User: Which surface does this antibody Fv cover on its target, a tetratricopeptide repeat protein from the spotted fever group?
Target: MFNKQPESVANDFEKELAECDKTIKQNPSDADSYIGYGFRLRILGLRFPEKYELALEAYNKAIEFNPNDAKAYFYKGLALDALQEYEEAI
Starting binder: VH: QVHLQQSGAELLRPGTSVKMSCKASGYSIDNAYIGWTKQRPGHGLEWIGDILPGYGLINYNEKFKGKATLTADKSSSTAYMQFSSLTSEDSAIYYCAREALKEYSNEITDYWGQGTSVTVSS VL: DIILTQDELSNPVTSGESVSISCRSSKSLVNKKYKARLNWFLQRPGQSPQLLIYLNSKRASGVSDRFSGSGSGTDFTLEISRVKAEDVGVYYCQQNNEIPDTFGGGTKLEIK

Predicted structure:
Amino acid sequence: MFNKQPESVANDFEKELAECDKTIKQNPSDADSYIGYGFRLRILGLRFPEKYELALEAYNKAIEFNPNDAKAYFYKGLALDALQEYEEAI
Amino acid sequence: QVHLQQSGAELLRPGTSVKMSCKASGYSIDNAYIGWTKQRPGHGLEWIGDILPGYGLINYNEKFKGKATLTADKSSSTAYMQFSSLTSEDSAIYYCAREALKEYSNEITDYWGQGTSVTVSS
Amino acid sequence: DIILTQDELSNPVTSGESVSISCRSSKSLVNKKYKARLNWFLQRPGQSPQLLIYLNSKRASGVSDRFSGSGSGTDFTLEISRVKAEDVGVYYCQQNNEIPDTFGGGTKLEIK
């Protein structure tokens, strides 16, 4: 028995990440692109807490490419604080 | 001030469709999850799904896949939910809710609309 | 789906008492190294639900410190100290640890 119901045209989580990756591939050394990616990962973290770890990695990349950008350090601090709120105590 | 205004009460016949709206004022919906919840007397609260409009991400409760369709219009800051093939089991109050990060913090904001009453008459 | 079970309270409750509301999950809510994402809502008569507690124990903005959440794994508790008339309503636990999000059946609080 085969069901041919049309699939939803709505985007899923993997499509959203693919669009973010496309932006980074086009501008691999652009710190602001990594800050944008980090913010998107923090929003996804509201549903998927592991994304906060990837957000931290994105902000570290932003700092690597522009070490004087106060925005990147501020958002890195927010990602670290969120990880402390989500992680199980040892 | 964040406010979610839902569309008015609906009285519908079985087998028809309804599309209800949830308009956000005072902010964009691009960076917020807009969730939808069904409440029937005696059945508590039932999550239908959510949408992250800025990213096109939609999550459905499998029970409502094919029944509910979540969409959003970013230019009007309005989220929509459409129900198809209505039955009396669809008679309920439907809430939209916004979950987002407060600007420049990790604080979660969670605001609910006033609800839309749907009645499906036999 | 994760089933959340809430017990009924003795009804009604005396003003000024403390009350505990339980929520039991059919499955552990621990996701690898992350805390349980268990939330508590109050729905007052004729109103929309209001978030009280998120991430098991964090109070939402503007929520009285009379409310506290605790528990882990499968057993969770909402504590309400010095119960007031404004606390009347139905309390729901909710998990958003895995899709679909689910709610408990609700626990009605009334004051005599």

Expert: It covers a mostly helical face. The heavy chain (H:) lies over I43, L46 and the flanking R42 and R47, while the light chain (L:) reaches toward an acidic edge with E50, E53 and E85, beside Y86. Target residues carry no prefix, and numbering runs sequentially along each chain, not by an antibody scheme. All structures and binding effects here are computed, not measured.

User: Tell me whether H:Y33F+H:Y104F affects how the binder binds the target.

Expert: It seems to: predicted binding improves, and this becomes the current lead. Both rings lose a hydroxyl. H:F33 keeps L46 and R47 but leaves I43, and H:F104 lets go of F74. The binder shifts, bringing H:Y55 onto F39 and I43 and H:L57 onto L44, so the gain may come from reseating on these nonpolar residues.

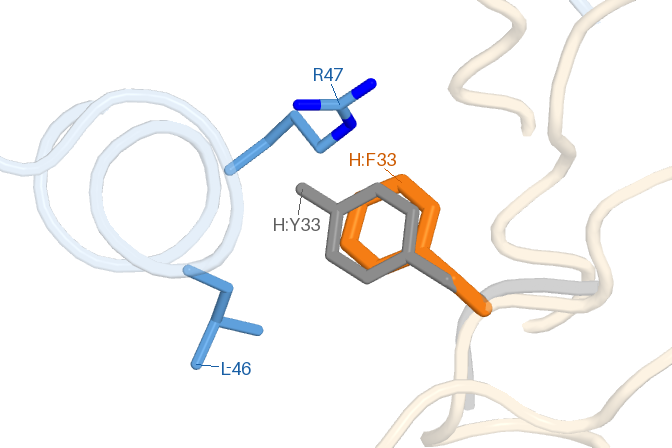
H:Y33F near L46 and R47, with the old side chain in gray, the new in orange and target residues in blue. Here and below, any dashes link polar atoms that lie close in one sampled model; the description keeps to bonds found in a majority of the models.

User: Does H:D30T+L:R37L improve binding, or is it a liability?

Expert: It's a large predicted liability, so the lead stands. H:30 makes no steady contact either way. L:R37, which forms a salt bridge with E50 in the lead, becomes a leucine against P49 and Y86, and the binder moves. Losing the bridge could hurt, but this round cannot separate the mutations.

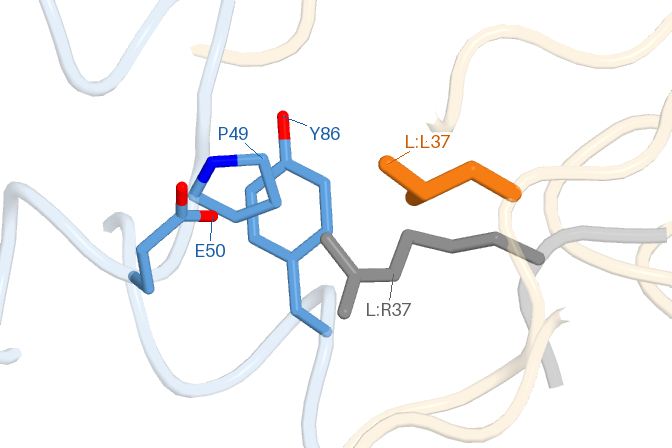
L:R37L with P49, E50 and Y86.

User: What does H:Y55W+L:R37M do to the strength of the complex?

Expert: Weakens it in the model, and neither is kept. The larger H:W55 touches the same F13, F39 and I43 as the tyrosine. L:M37 stays on P49 but has no charge to pair with E50, a loss the extra bulk apparently doesn't repay.

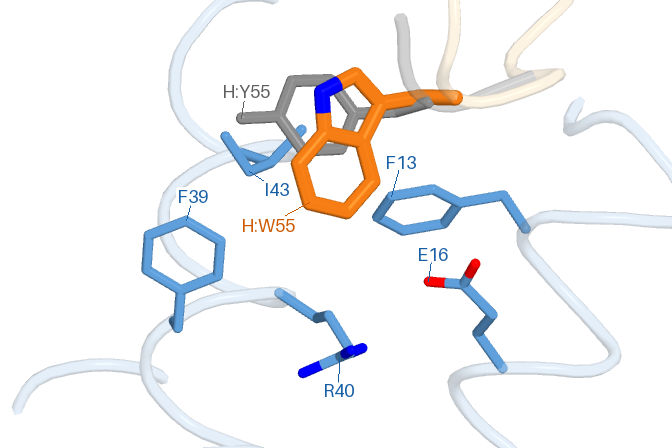
H:Y55W with F13, E16, F39, R40 and I43.

User: Does H:D50Y+L:Y34H sacrifice binding strength?

Expert: Yes, predicted strength is sacrificed, and the lead is unchanged. H:Y50 merely rests against R47, where the aspartate forms a salt bridge, and the shorter L:H34 loses the tyrosine's hydrogen bond to E53. H:E99 picks up R47, seemingly without making up the difference.

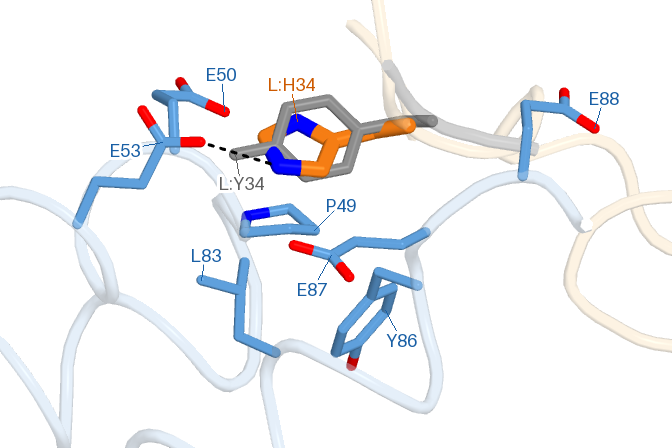
L:Y34H with P49, E50, E53, L83, Y86, E87 and E88.

User: Will the target be bound less tightly after H:D50K+L:N96D?

Expert: Yes, far less tightly by prediction, and the pair is dropped. The variant cannot be placed reliably, so its contacts are unknown. In the lead, H:D50 pairs with R47 and L:N96 only grazes it. A lysine facing that arginine plausibly repels it.

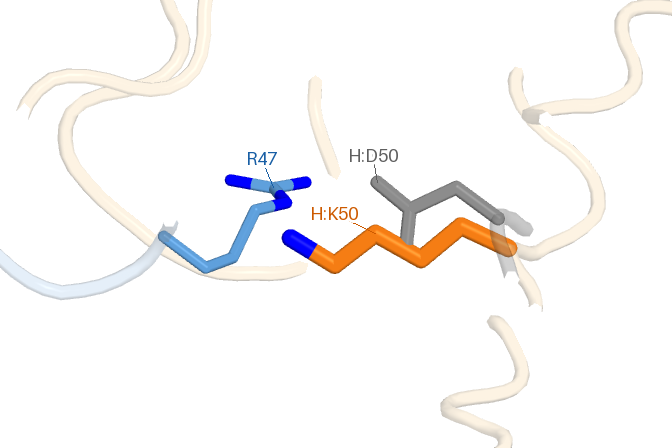
H:D50K near R47, overlaid on the earlier design's pose.

User: Would H:I58L+L:L55R tighten or loosen the grip on the target?

Expert: Loosen it, the prediction says, so the lead holds. H:58 touches A10 either way. L:R55 keeps Y86 but loses the leucine's contact with E85, and the salt bridges from L:K58 to E85 and L:R37 to E50 disappear. Another positive charge may unsettle the pairings already there.

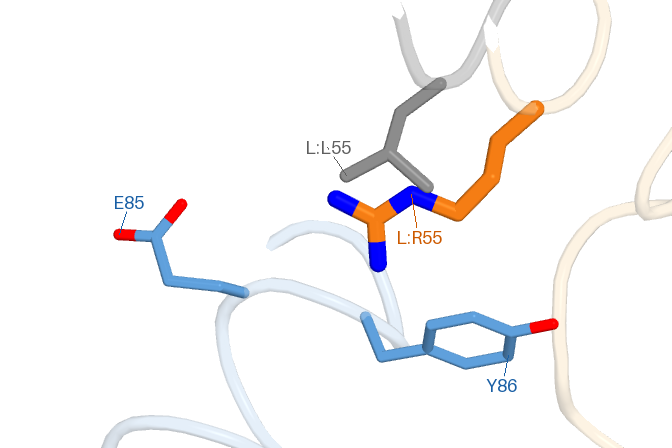
L:L55R with E85 and Y86.

User: Tell me whether H:Y55F+L:R37P affects binding.

Expert: It seems to: predicted binding weakens sharply, and both are discarded. No dependable binding position emerges. H:Y55, lying on F13, F39 and I43, loses only a hydroxyl, whereas proline removes the charge facing E50 and may distort its loop. That makes proline the likelier cause, though unproven.

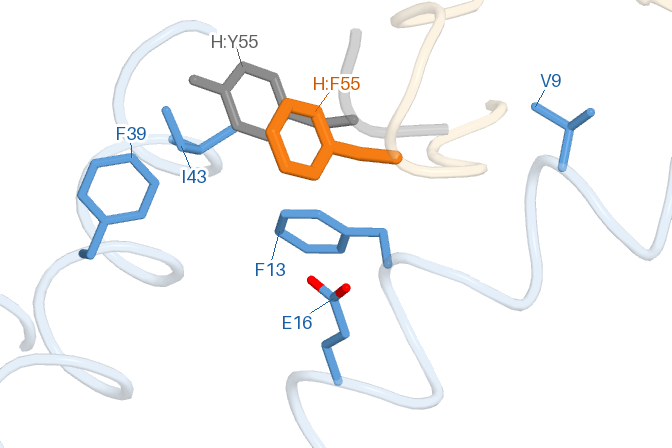
H:Y55F with V9, F13, E16, F39 and I43, overlaid on the earlier design's pose.

User: Does H:Y55L+H:E99F+L:R37L help, or is it a liability?

Expert: It improves predicted binding and becomes the current lead. The binder resettles, with H:L55 leaving F13, F39 and I43 for Y37, R40 and L44. H:F99 brushes I43, where the glutamate only grazes R47. L:L37 trades the E50 bridge for Y86, and L:Y34 loses its bond to E53. Since L:R37L also appears in a much weaker variant, its effect seems to depend on its companions, and the E50 bridge looks dispensable.

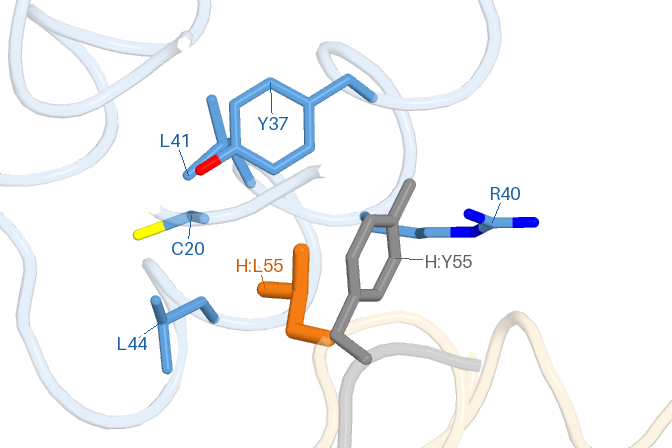
H:Y55L with C20, Y37, R40, L41 and L44.

User: What does H:F33W+H:L52G+L:K33F do to the complex?

Expert: Weakens it greatly in the model, so the lead stays. The variant has no trustworthy placement. In the lead, H:F33 and H:L52 cover I43 and L44, and L:K33 bridges to E53 and E87. Tryptophan could crowd that patch, glycine could leave a hole, and phenylalanine cannot pair with acids.

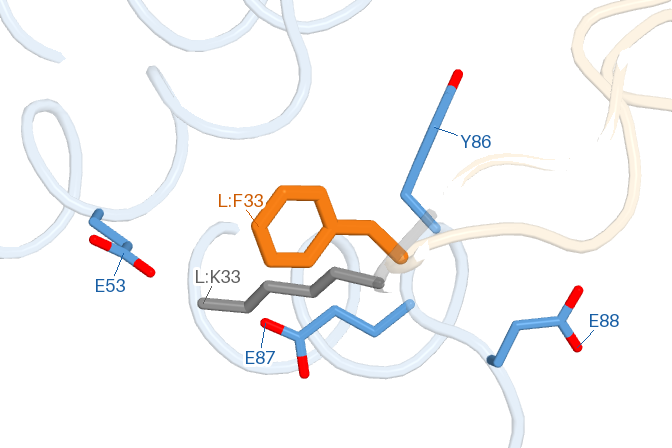
L:K33F with E53, Y86, E87 and E88, overlaid on the earlier design's pose.

User: Does H:L101I+H:S105T sacrifice strength?

Expert: Yes, predicted strength falls, and neither carries forward. H:I101 keeps R42, I43 and L46 but loses F39, while H:T105 preserves the backbone hydrogen bond to R42. H:N31 also loses its bond to R40. Both new side chains branch close to the backbone, which may suit this loop less well.

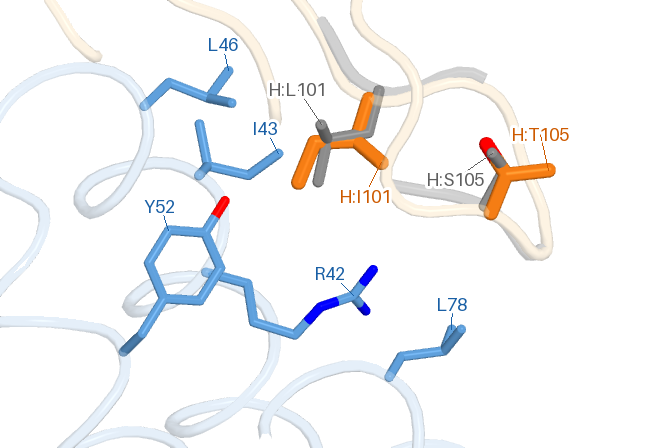
H:L101I+H:S105T with R42, I43, L46, Y52 and L78.

User: Will the target be bound less tightly after H:D110Y+L:L29R?

Expert: No, more tightly by prediction, making this the current lead. L:L29 has no steady contact, but arginine reaches E88 and forms a salt bridge. The binder shifts, and H:F99 settles against L46 and R47. The new charge pair is a plausible reason, although H:Y110, which stays off the target like the aspartate, could act indirectly.

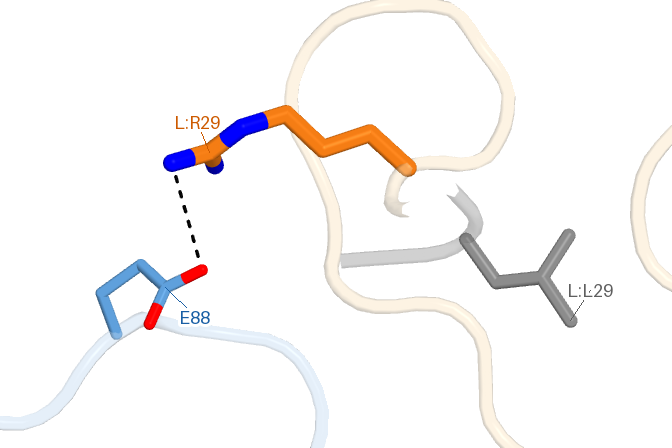
L:L29R with E88.

User: Would H:A100P+H:L101F+H:N106G tighten or loosen the grip?

Expert: Loosen it greatly in the model, and all are dropped. Glycine erases H:N106's hydrogen bonds to R42 and the L78 backbone. H:F101 keeps L46 but loses R42, and H:100 only skims L46 either way. The binder moves and H:F33 leaves I43 and L44, suggesting that this loop helps position its neighbors.

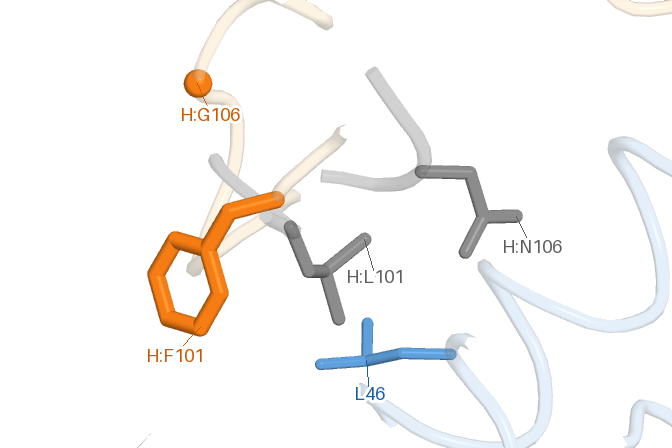
H:L101F+H:N106G with L46.

User: Tell me whether H:F33Y+H:F99E affects binding.

Expert: It seems to: predicted binding weakens, so both phenylalanines stay. Of these restored starting residues, H:Y33 swaps L44 for L46, and H:E99 gains a salt bridge with R47. However, L:R29 loses its bridge to E88, and hydrogen bonds from L:N96 to R47 and L:N97 to Y86 vanish. With H:D50 already beside R47, another acid may offer little.

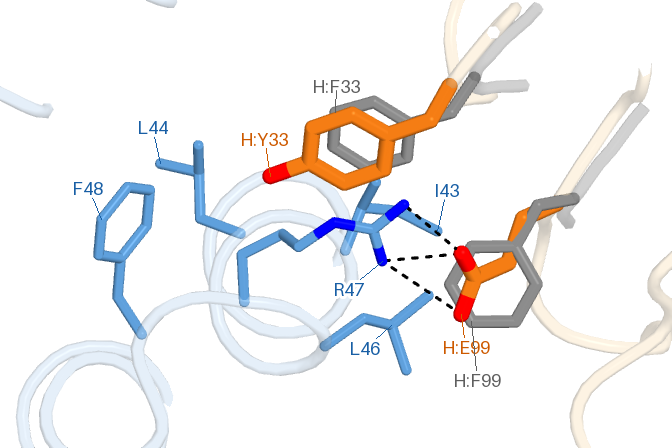
H:F33Y+H:F99E with I43, L44, L46, R47 and F48.

User: Does L:L37F+L:N96M improve binding, or is it a liability?

Expert: It's a predicted liability, and the lead remains. L:F37 touches L46 instead of the leucine's E85 and Y86. L:M96 lies against R47 without the backbone hydrogen bond that L:N96 makes. The binder shifts and the E88 bridge breaks, perhaps because the larger side chains fit poorly.

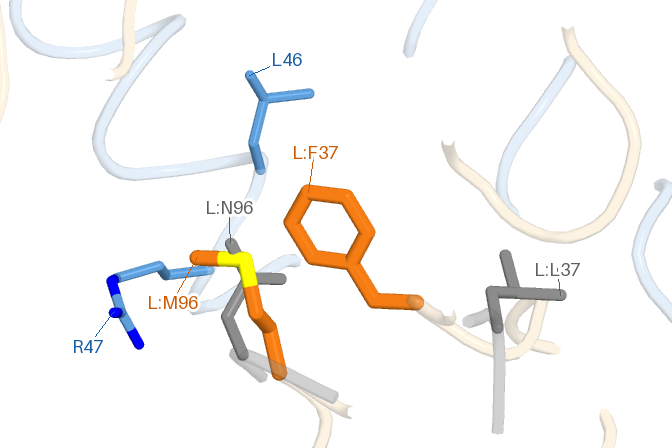
L:L37F+L:N96M with L46 and R47.

User: What does L:R29Y+L:Y34H do to the strength of the complex?

Expert: Weakens it by prediction, and neither is kept. L:Y29 loses E88 altogether, and L:H34 gives up P49, E50 and the hydrogen bond to E53. Both variants with this histidine fare worse, but each has another mutation, and an earlier round improves despite losing the E53 bond.

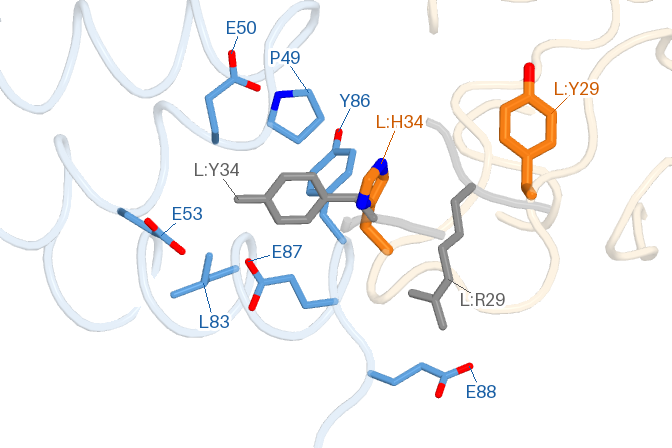
L:Y34H+L:R29Y with P49, E50, E53, L83, Y86, E87 and E88.

User: Which design comes out best, and what does this target want?

Expert: The best carries H:Y33F+H:Y55L+H:E99F+H:Y104F+H:D110Y+L:L29R+L:R37L. It is predicted to bind far better than the start, with a confidently modelled interface.
Final binder: VH: QVHLQQSGAELLRPGTSVKMSCKASGYSIDNAFIGWTKQRPGHGLEWIGDILPGLGLINYNEKFKGKATLTADKSSSTAYMQFSSLTSEDSAIYYCARFALKEFSNEITYYWGQGTSVTVSS VL: DIILTQDELSNPVTSGESVSISCRSSKSRVNKKYKALLNWFLQRPGQSPQLLIYLNSKRASGVSDRFSGSGSGTDFTLEISRVKAEDVGVYYCQQNNEIPDTFGGGTKLEIK

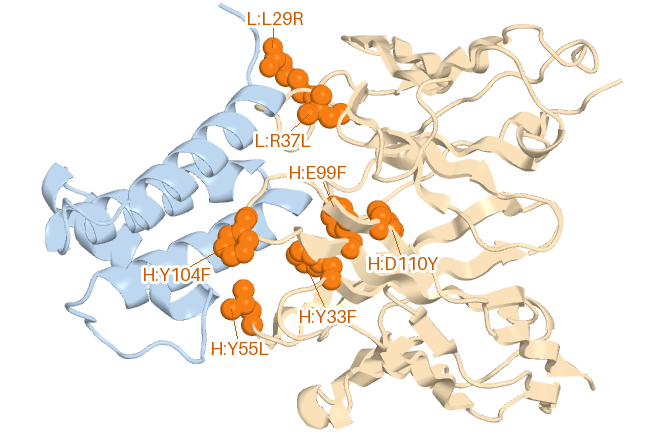
The whole final complex, with the target in pale blue, the binder in pale orange and side chains that differ from the start as orange spheres.

The predictions favor nonpolar cover over I43, L44 and L46, from phenylalanines at H:33 and H:99 and leucines at H:52, H:55 and H:101. The flanking arginines take polar partners: the acids H:D50 and L:D101 for R47, and hydrogen bonds from H:N106 and the H:S105 backbone for R42. Along the acidic edge, they favor L:R29 at E88, L:K58 at E85 and L:Y34 at E53, with leucines at L:37 and L:55 against Y86.

They disfavor replacing the acid at H:50, glycine at H:52 or H:106, proline at L:37 or H:100, and larger rings at H:33, H:55, H:101 or L:37. Nor does every added salt bridge come with better predicted binding. Because the mutations come in groups, these preferences are inferred from combinations, not established for single residues.